# Antibody substitutions against a Bacillus weihaiensis protein

The target is Group-specific protein from Bacillus weihaiensis, possibly a single domain of it: MSVDSVKHEIFTVMSLDKLSEYERVRKLDKLLNRKKHFHCPNTHKCLQEIKVELKSYIHNDEYEFGELQEKIGQILI

The starting antibody Fv, numbered sequentially along each chain, is: VH: QVQLVQSGAEVVKPGASVKVSCKASGYTFTKYSYHWVRQAPGQGLEWIGSIDASSGKTNYAQKFQGRATLTVDTSISTAYMELSRLRSDDTAVYYCTRQDSETQSYFDVWGKGTTVTVSS VL: DIVMTQTPLSLSVTPGQPASISCKSSQSVVSKKGRIYLSWYLQKPGQSPQSLIYKGIFEASGVPDRFSGSGSGTDFTLKISRVEAEDVGVYYCGQDLQLPYTFGSGTKVEIK

Predicted structure:
């Protein structure tokens, strides 16, 4: 599975500006639950790291969408 | 296999107390809070209270304040609910369920329930 | 206490057809930061409740895509796009924004 293909899908969902930030996070959570395997150049577990950040956002009122976007971008580099 | 195993059915008389246990296995007990929810025959769900297994902090619905006591024994990964001064309208199935204390996620694991029958 | 009102009380559905369940809260179950503290549960005959939807719109682990949650403020909906035989049971909404946590009275879903 191509890292670039998964990155494209993630960025596409994050760019759906007709959806609220909450709905974009929901679509991203569903997308990542369907992805079983991919590797990032700098980590072996970047799918799991992104999943952890999504769960943190969903359950923590203090976690802002902009912080989530930045963290996901950093994991995917 | 993550699970919550509850103690067996109880038949008790009005005015007595009952103590229901909820034993956790397959995960770190102290990472979770334990919530108790009851269901009277043919009725809906009613939240009783919660206890954080790490800190021991409790919350109770006001209806149960002073009658319900929630405790944990971390050495045996077990949560307890004691309900005192029982009445016939306390007859119900009592469920325990867990919630991740840090993330406050949904109730992902439920016990199978303990039937408590208050009979005169 | 936040009162949760479900409609309908029961629902009889032809297999493969959609179903929709409403839940209304007596006050908002949305936090200041926009997080929705509304969950949906299914209790199948003879079983414990199980979570279907949490935080208003997120599917619990293992829940089929035919289940979806929507709504905000005080008005919420659970939709089942195509009801299957395994979906029979009583559906509850519940709020966990403020103590005590409270549940709706339930909606019984049957196959006709």
């Amino acid at each position: 599975m191509s890292v670039d293909s998964v990155k494209h899908e993630i960025f596409t969902v994050m760019s759906l500006d007709k959806l609220s930030e909450y709905e974009r996070v929901r679509k991203l959570d569903k997308l990542l639950n369907r992805k079983k395997h991919f590797h990032c150049p700098n980590t072996h577990k970047c799918l799991q790291e992104i999943k952890v950040e999504l769960k943190s956002y969903i359950h923590n009122d203090e976690y802002e969408f902009g912080e989530l976007q930045e963290k996901i971008g950093q994991i995917l580099i | 296999q993550v699970q919550l195993v509850q103690s067996g059915a109880e038949v008790v008389k009005p005015g007595a107390s009952v103590k229901v246990s909820c034993k956790a296995s397959g995960y770190t007990f102290t990472k979770y809070s334990y919530h108790w929810v009851r269901q009277a025959p043919g009725q809906g769900l009613e939240w009783i209270g919660s206890i954080d297994a790490s800190s021991g902090k409790t919350n109770y619905a006001q209806k149960f304040q002073g009658r319900a006591t929630l405790t944990v024994d971390t050495s045996i990964s077990t949560a307890y609910m004691e309900l005192s001064r029982l009445r016939s309208d306390d007859t119900a199935v009592y469920y325990c369920t867990r919630q991740d204390s840090e993330t406050q996620s949904y109730f992902d694991v439920w016990g199978k329930g303990t039937t408590v029958t208050v009979s005169s | 206490d936040i009162v949760m009102t479900q409609t309908p009380l029961s629902l009889s559905v032809t297999p493969g057809q959609p179903a929709s369940i409403s839940c209304k809260s007596s006050q908002s179950v949305v936090s200041k930061k926009g997080r929705i503290y509304l969950s949906w549960y299914l209790q199948k005959p003879g079983q414990s409740p199980q979570s279907l939807i949490y935080k208003g719109i997120f599917e619990a682990s293992g829940v089929p895509d035919r289940f979806s949650g929507s709504g905000s403020g005080t008005d919420f909906t659970l939709k089942i796009s195509r009801v299957e035989a395994e979906d029979v049971g009583v559906y509850y909404c519940g709020q966990d924004l403020q103590l005590p946590y409270t549940f709706g009275s339930g909606t019984k879903v049957e196959i006709k």

All structures here are computer models, and all binding outcomes are predictions drawn from them, not measurements.

## Round 1

How does binding respond to asparagine in place of light-chain Lys33, which touches target Asp61 and forms salt bridges with Glu62 and Glu64, plus tryptophan in place of light-chain Ile36, which rests against target Tyr22?

Predicted binding is about unchanged, so the parent sequence stays. Asn33 hydrogen-bonds to the Asp61 backbone, while Trp36 lies against Tyr22 and bonds to it through the backbone. These gains may offset the lost salt bridges.

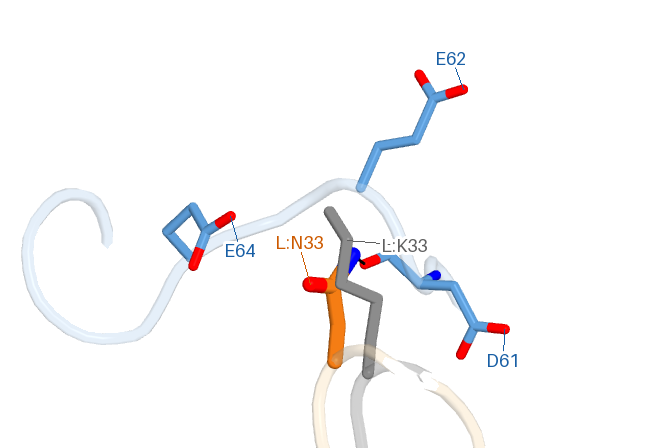
Asparagine in place of light-chain Lys33 near Asp61, Glu62 and Glu64, with the old side chain gray, the new one orange and target residues blue. The close-ups each come from a single predicted structure, whose polar contacts are dashed; the text goes by what most predictions agree on, which may be fewer bonds.

## Round 2

Heavy-chain Thr103 touches target His59, and light-chain Ser31 hydrogen-bonds to target Asp61. With tyrosine and arginine in their respective places, does binding match, exceed or trail that of the parent sequence?

It is predicted to exceed it, and both substitutions carry forward. Tyr103 reaches target Lys55 as well as His59, and Arg31 forms a salt bridge with Asp61, which light-chain Lys33 stops touching. The broader ring, the charge pairing or both may help.

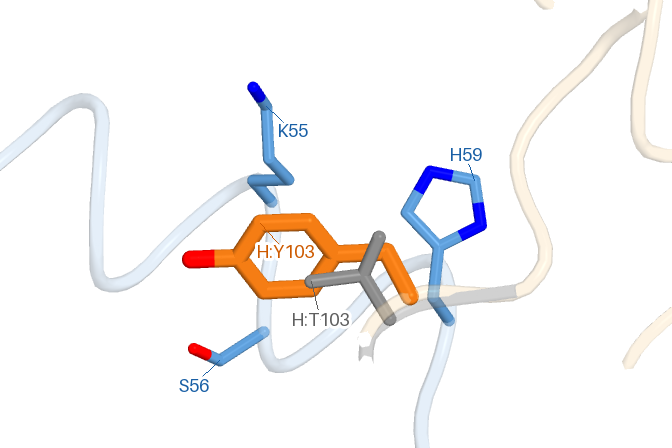
Tyrosine in place of heavy-chain Thr103, with target Lys55, Ser56 and His59.

## Round 3

Light-chain Arg35 touches target Tyr22, Tyr57 and Asp61 and hydrogen-bonds to the backbone of Tyr57, Asn60 and Tyr63, while light-chain Glu59 pairs with target Arg26. Do lysine in place of Arg35 and aspartate in place of Glu59 tighten binding?

No, modelled binding is about as tight, and neither is kept. Lys35 retains those contacts except Asp61, and Asp59 pairs with both Arg26 and Lys30, though light-chain Lys55 loses a hydrogen bond to target His59. Conserving both charges probably preserves the main interactions.

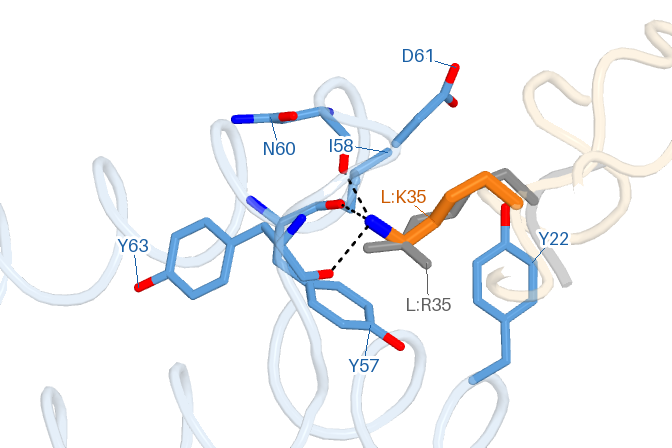
Lysine in place of light-chain Arg35, with target Tyr22, Tyr57, Asn60, Asp61 and Tyr63.

## Round 4

What is the likely effect of asparagine in place of light-chain Arg31, the partner of target Asp61, plus phenylalanine in place of light-chain Arg35, which bonds to the target backbone?

They likely impair binding severely, and are dropped. No reliable complex emerges. Both remove positive charge beside an acidic loop, and phenylalanine's ring cannot donate hydrogen bonds, so either could be responsible.

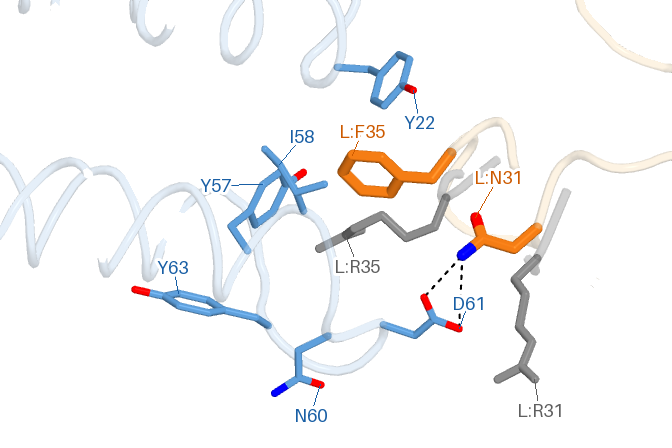
Phenylalanine and asparagine in place of light-chain Arg35 and Arg31, with target Tyr22, Tyr57, Asn60, Asp61 and Tyr63.

## Round 5

Light-chain Tyr37 touches and hydrogen-bonds to target Asp61, and light-chain Glu59 pairs with target Arg26. Should lysine in place of Tyr37 and tyrosine in place of Glu59 raise or lower affinity?

They are expected to lower it, so the parent sequence stands. Lys37 forms a salt bridge with Asp61, but Tyr59 only grazes Arg26, and hydrogen bonds to target Tyr22 and His59 disappear elsewhere. The new charge pair apparently cannot cover these losses.

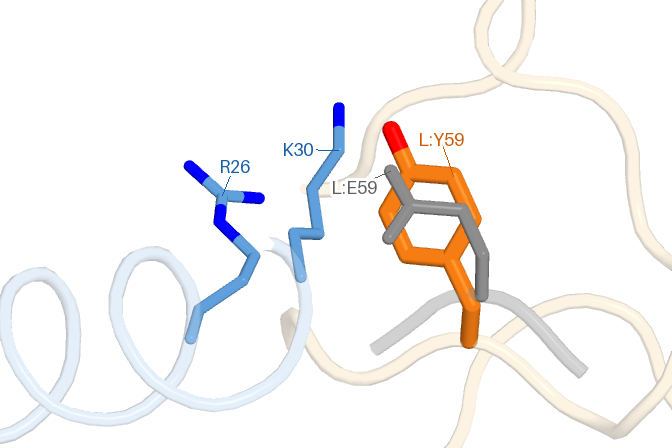
Tyrosine in place of light-chain Glu59, with target Arg26 and Lys30.

## Round 6

Would the grip suffer with leucine in place of heavy-chain Asp100, which has no steady target contact, and aspartate in place of light-chain Glu59, the partner of target Arg26?

No, it is predicted to improve, and both join the parent sequence. The shorter Asp59 pairs with target Lys30 instead, while Leu100 makes no lasting contact. One salt bridge replaces another, so the contacts leave the gain unexplained.

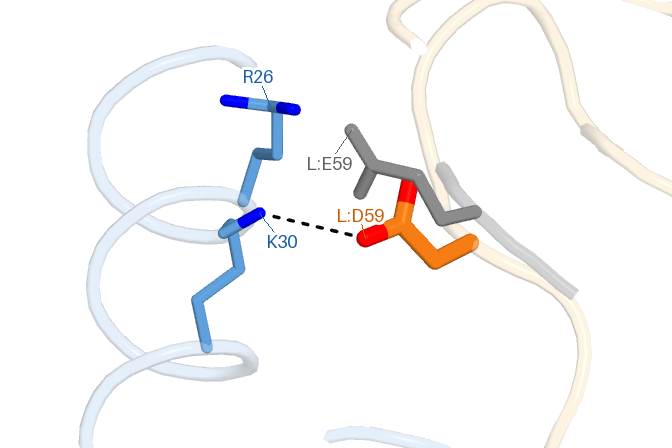
Aspartate in place of light-chain Glu59, with target Arg26 and Lys30.

## Round 7

How does binding respond to lysine in place of light-chain Arg35, which bonds to the target backbone, plus glutamine in place of light-chain Asp59, which pairs with target Lys30?

Predicted binding is greatly impaired, and both are discarded. Lys35 keeps the backbone bonds but leaves Tyr22 and Asp61, and Gln59 merely brushes Lys30. Because round 3 tolerates Lys35 alongside Asp59, the lost negative charge is the likelier cause.

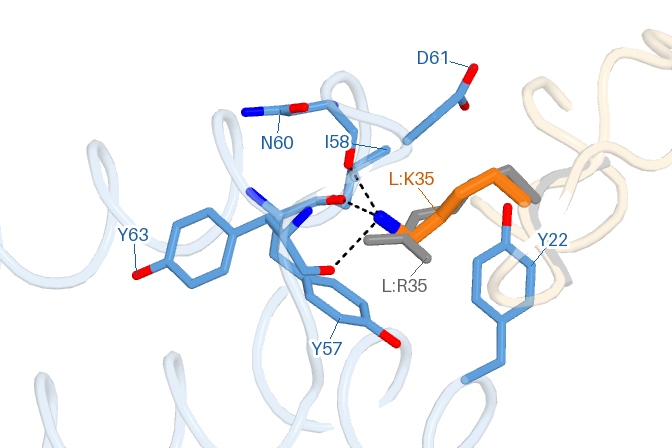
Lysine in place of light-chain Arg35, with target Tyr22, Tyr57, Asn60, Asp61 and Tyr63.

## Round 8

Heavy-chain Ser105 grazes target His59, and light-chain Phe58 lies against target Tyr22, Val25, Arg26 and Ile58. With asparagine and glycine in their respective places, does binding match, exceed or trail that of the parent sequence?

It is predicted to trail far behind, with no dependable pose, and neither is kept. Glycine plausibly leaves a largely hydrophobic patch uncovered, though Asn105 may also contribute.

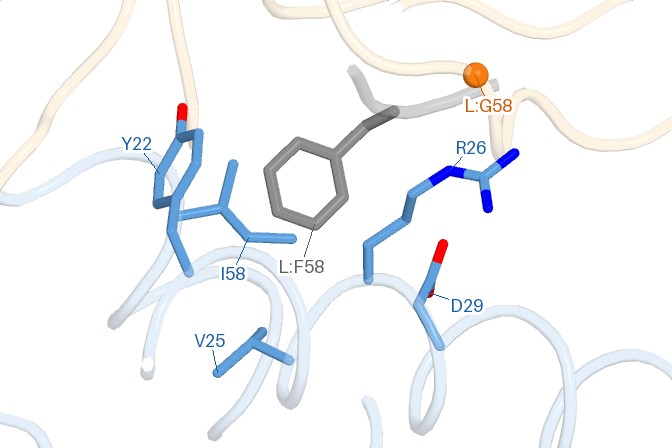
Glycine in place of light-chain Phe58, laid onto the earlier design's pose, with target Tyr22, Val25, Arg26, Asp29 and Ile58.

## Round 9

Light-chain Lys33 pairs with target Glu62 and Glu64, and light-chain Arg35 bonds to the nearby target backbone. Do glutamate in place of Lys33 and tryptophan in place of Arg35 tighten binding?

No, computed binding is far weaker, and the parent sequence remains. The complex cannot be modelled with confidence. Glutamate may repel the acidic loop, and bulky tryptophan probably cannot reproduce arginine's hydrogen bonds.

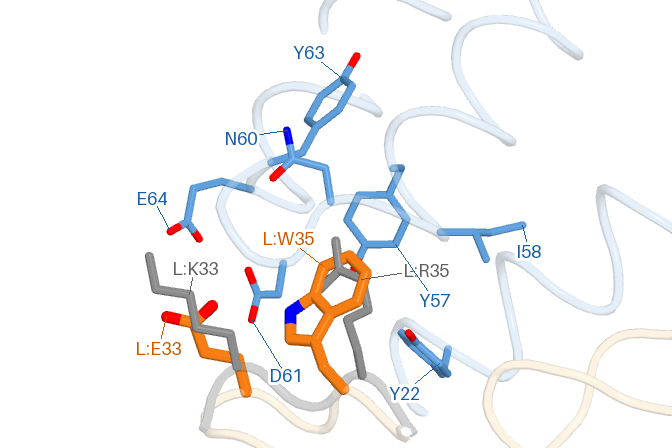
Tryptophan and glutamate in place of light-chain Arg35 and Lys33, with target Tyr22, Tyr57, Asn60, Asp61, Tyr63 and Glu64.

## Round 10

Heavy-chain Ser105 skims target His59, while light-chain Lys55 touches target Ile58 and hydrogen-bonds to His59 and, through the backbone, Tyr22. What is the likely effect of tryptophan in place of Ser105 and asparagine in place of Lys55?

They likely weaken binding sharply, and neither carries forward. No trustworthy pose is found. Tryptophan may crowd His59, or asparagine may fail to match lysine's reach and charge.

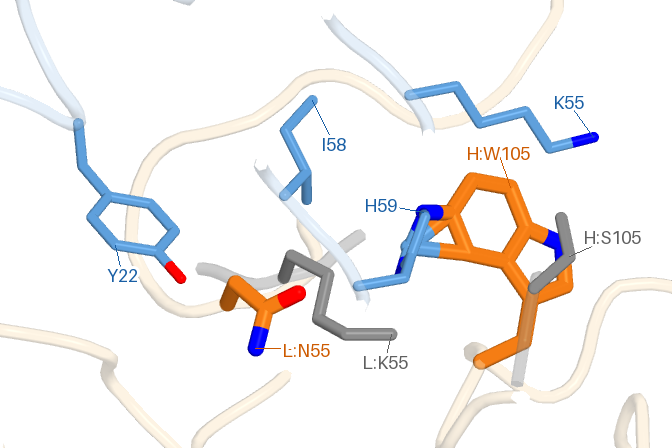
Asparagine in place of light-chain Lys55 and tryptophan in place of heavy-chain Ser105, with target Tyr22, Lys55, Ile58 and His59.

## Round 11

Heavy-chain Tyr103 touches target Lys55 and His59, and heavy-chain Gln104 makes a backbone hydrogen bond with His59. Light-chain Gly56 lacks steady contacts, while light-chain Ile57 meets target Tyr22, Glu23 and Arg26. Should threonine in place of Tyr103, serine in place of Gln104 and valines in place of Gly56 and Ile57 raise or lower affinity?

They are expected to lower it greatly, and all are dropped. Thr103 loses target Lys55, Ser104 only grazes His59 and Asp61, Val56 stays out of contact, and Val57 loses Glu23. Light-chain Lys55 also leaves Tyr22 and Ile58. Thinner packing may outweigh new contacts elsewhere, but no single substitution can be blamed.

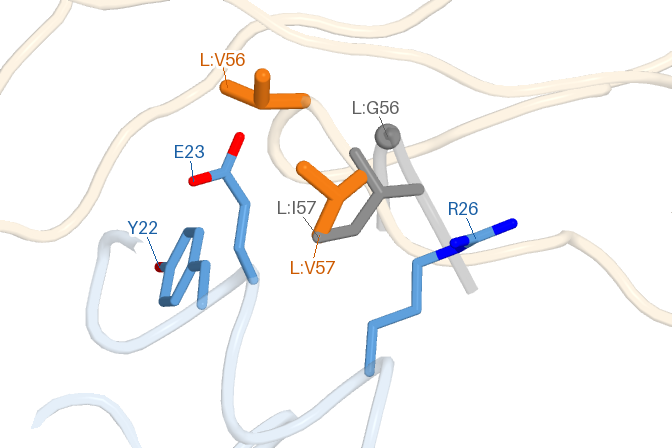
Valines in place of light-chain Ile57 and Gly56, with target Tyr22, Glu23 and Arg26.

## Round 12

Would the grip suffer with alanine in place of heavy-chain Ser105, which brushes target His59, and tyrosine in place of light-chain Lys55, which contacts target Tyr22, Ile58 and His59?

Yes, it is predicted to weaken greatly, so the parent sequence stays. Ala105 still brushes His59, and Tyr55 keeps lysine's partners. However, light-chain Arg31 loses target Asp61 as light-chain Lys33 moves against it, and heavy-chain Gln104 loses its bond to His59. The substitutions may unsettle neighbouring loops.

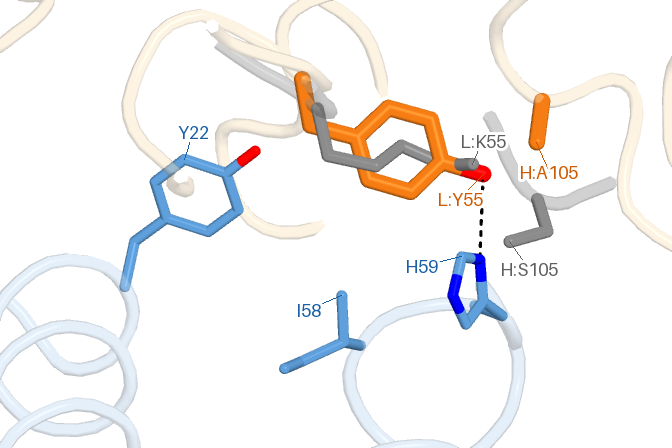
Tyrosine in place of light-chain Lys55 and alanine in place of heavy-chain Ser105, with target Tyr22, Ile58 and His59.

## Round 13

Heavy-chain Gln99 and Phe107 and light-chain Val29 have no steady target contacts, whereas light-chain Arg35 bonds to the target backbone. How does binding respond to serine in place of Gln99, leucines in place of Phe107 and Val29, and lysine in place of Arg35?

Predicted binding improves, and all four carry forward. Lys35 keeps the backbone bonds, and the other three remain off the interface. Heavy-chain Tyr103 gains target Asn60, and light-chain Lys33 and Tyr37 settle against Glu64 and Asp61, although hydrogen bonds to His59 are lost. Since Lys35 brings no gain in earlier rounds, the others may help by reshaping the loops.

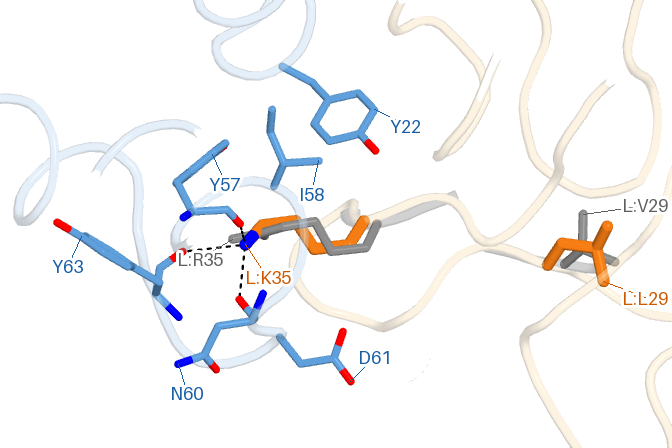
Lysine and leucine in place of light-chain Arg35 and Val29, with target Tyr22, Tyr57, Asn60, Asp61 and Tyr63.

## Round 14

Light-chain Arg31 pairs with target Asp61, and light-chain Phe58 covers target Tyr22, Val25, Arg26, Asp29 and Ile58. With asparagine and tyrosine in their respective places, does binding match, exceed or trail that of the parent sequence?

It is predicted to trail by a wide margin, without a credible pose, and both are discarded. Asn31 again removes a salt bridge, and tyrosine's hydroxyl may fit the patch poorly. Their effects cannot be separated.

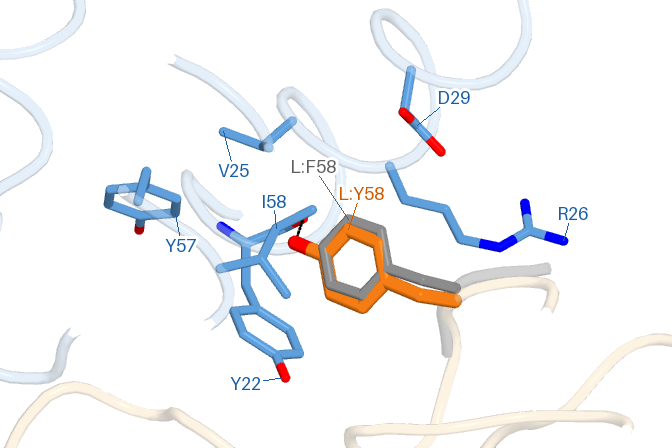
Tyrosine in place of light-chain Phe58, with target Tyr22, Val25, Arg26, Asp29, Tyr57 and Ile58.

## Round 15

Heavy-chain Tyr103 rests on target His59 and Asn60, and light-chain Tyr54, in the framework, on target Ile58 and His59. Does leucine in place of each tighten binding?

No, modelled binding is much weaker, and neither is kept. Leu103 scarcely reaches its partners and Leu54 loses steady contact, although heavy-chain Tyr106 gains a hydrogen bond to His59. Flat rings probably cover this surface better than branched side chains.

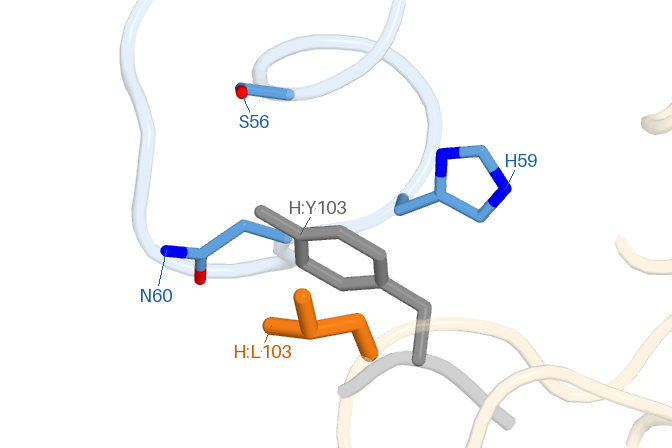
Leucine in place of heavy-chain Tyr103, with target Ser56, His59 and Asn60.

## What the target asks of a binder

The best design, combining rounds 2, 6 and 13, is predicted to bind far better than the starting antibody, with moderate confidence in its interface: VH: QVQLVQSGAEVVKPGASVKVSCKASGYTFTKYSYHWVRQAPGQGLEWIGSIDASSGKTNYAQKFQGRATLTVDTSISTAYMELSRLRSDDTAVYYCTRSLSEYQSYLDVWGKGTTVTVSS VL: DIVMTQTPLSLSVTPGQPASISCKSSQSLVRKKGKIYLSWYLQKPGQSPQSLIYKGIFDASGVPDRFSGSGSGTDFTLKISRVEAEDVGVYYCGQDLQLPYTFGSGTKVEIK

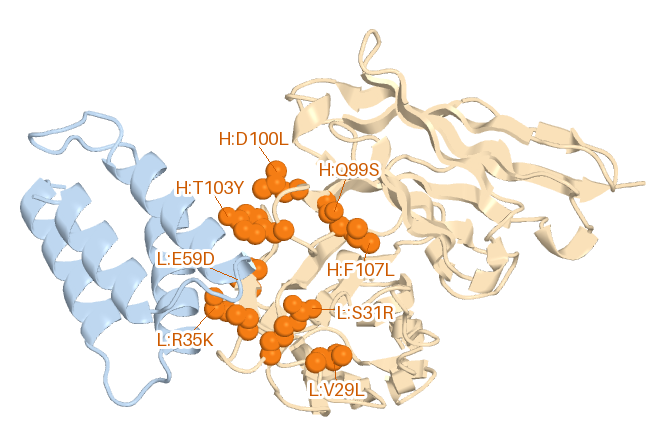
The final complex, with the target pale blue, the binder pale orange and side chains that differ from the start as orange spheres.

The predictions favor positive light-chain residues along the target's acidic loop: Arg31 against Asp61, and lysine or arginine at 35 to bond with the backbone of Tyr57, Asn60 and Tyr63. Light-chain Lys33 pairs with Glu62 and Glu64, though a variant carrying asparagine there holds level. Facing target Arg26 and Lys30, they favor an acid at light-chain 59.

They also favor light-chain Phe58 and Ile57 on the helix bearing target Tyr22, with light-chain Tyr54 and Lys55 and heavy-chain Tyr103 around target Ile58 and His59, and serine at heavy-chain 105.

Because substitutions always come in groups, the warnings are tentative. The predictions disfavor aromatic rings at light-chain 35, asparagine at 31, an acid at 33, a neutral residue at 59, replacing Lys55 or Phe58, and shrinking the tyrosines beside target His59.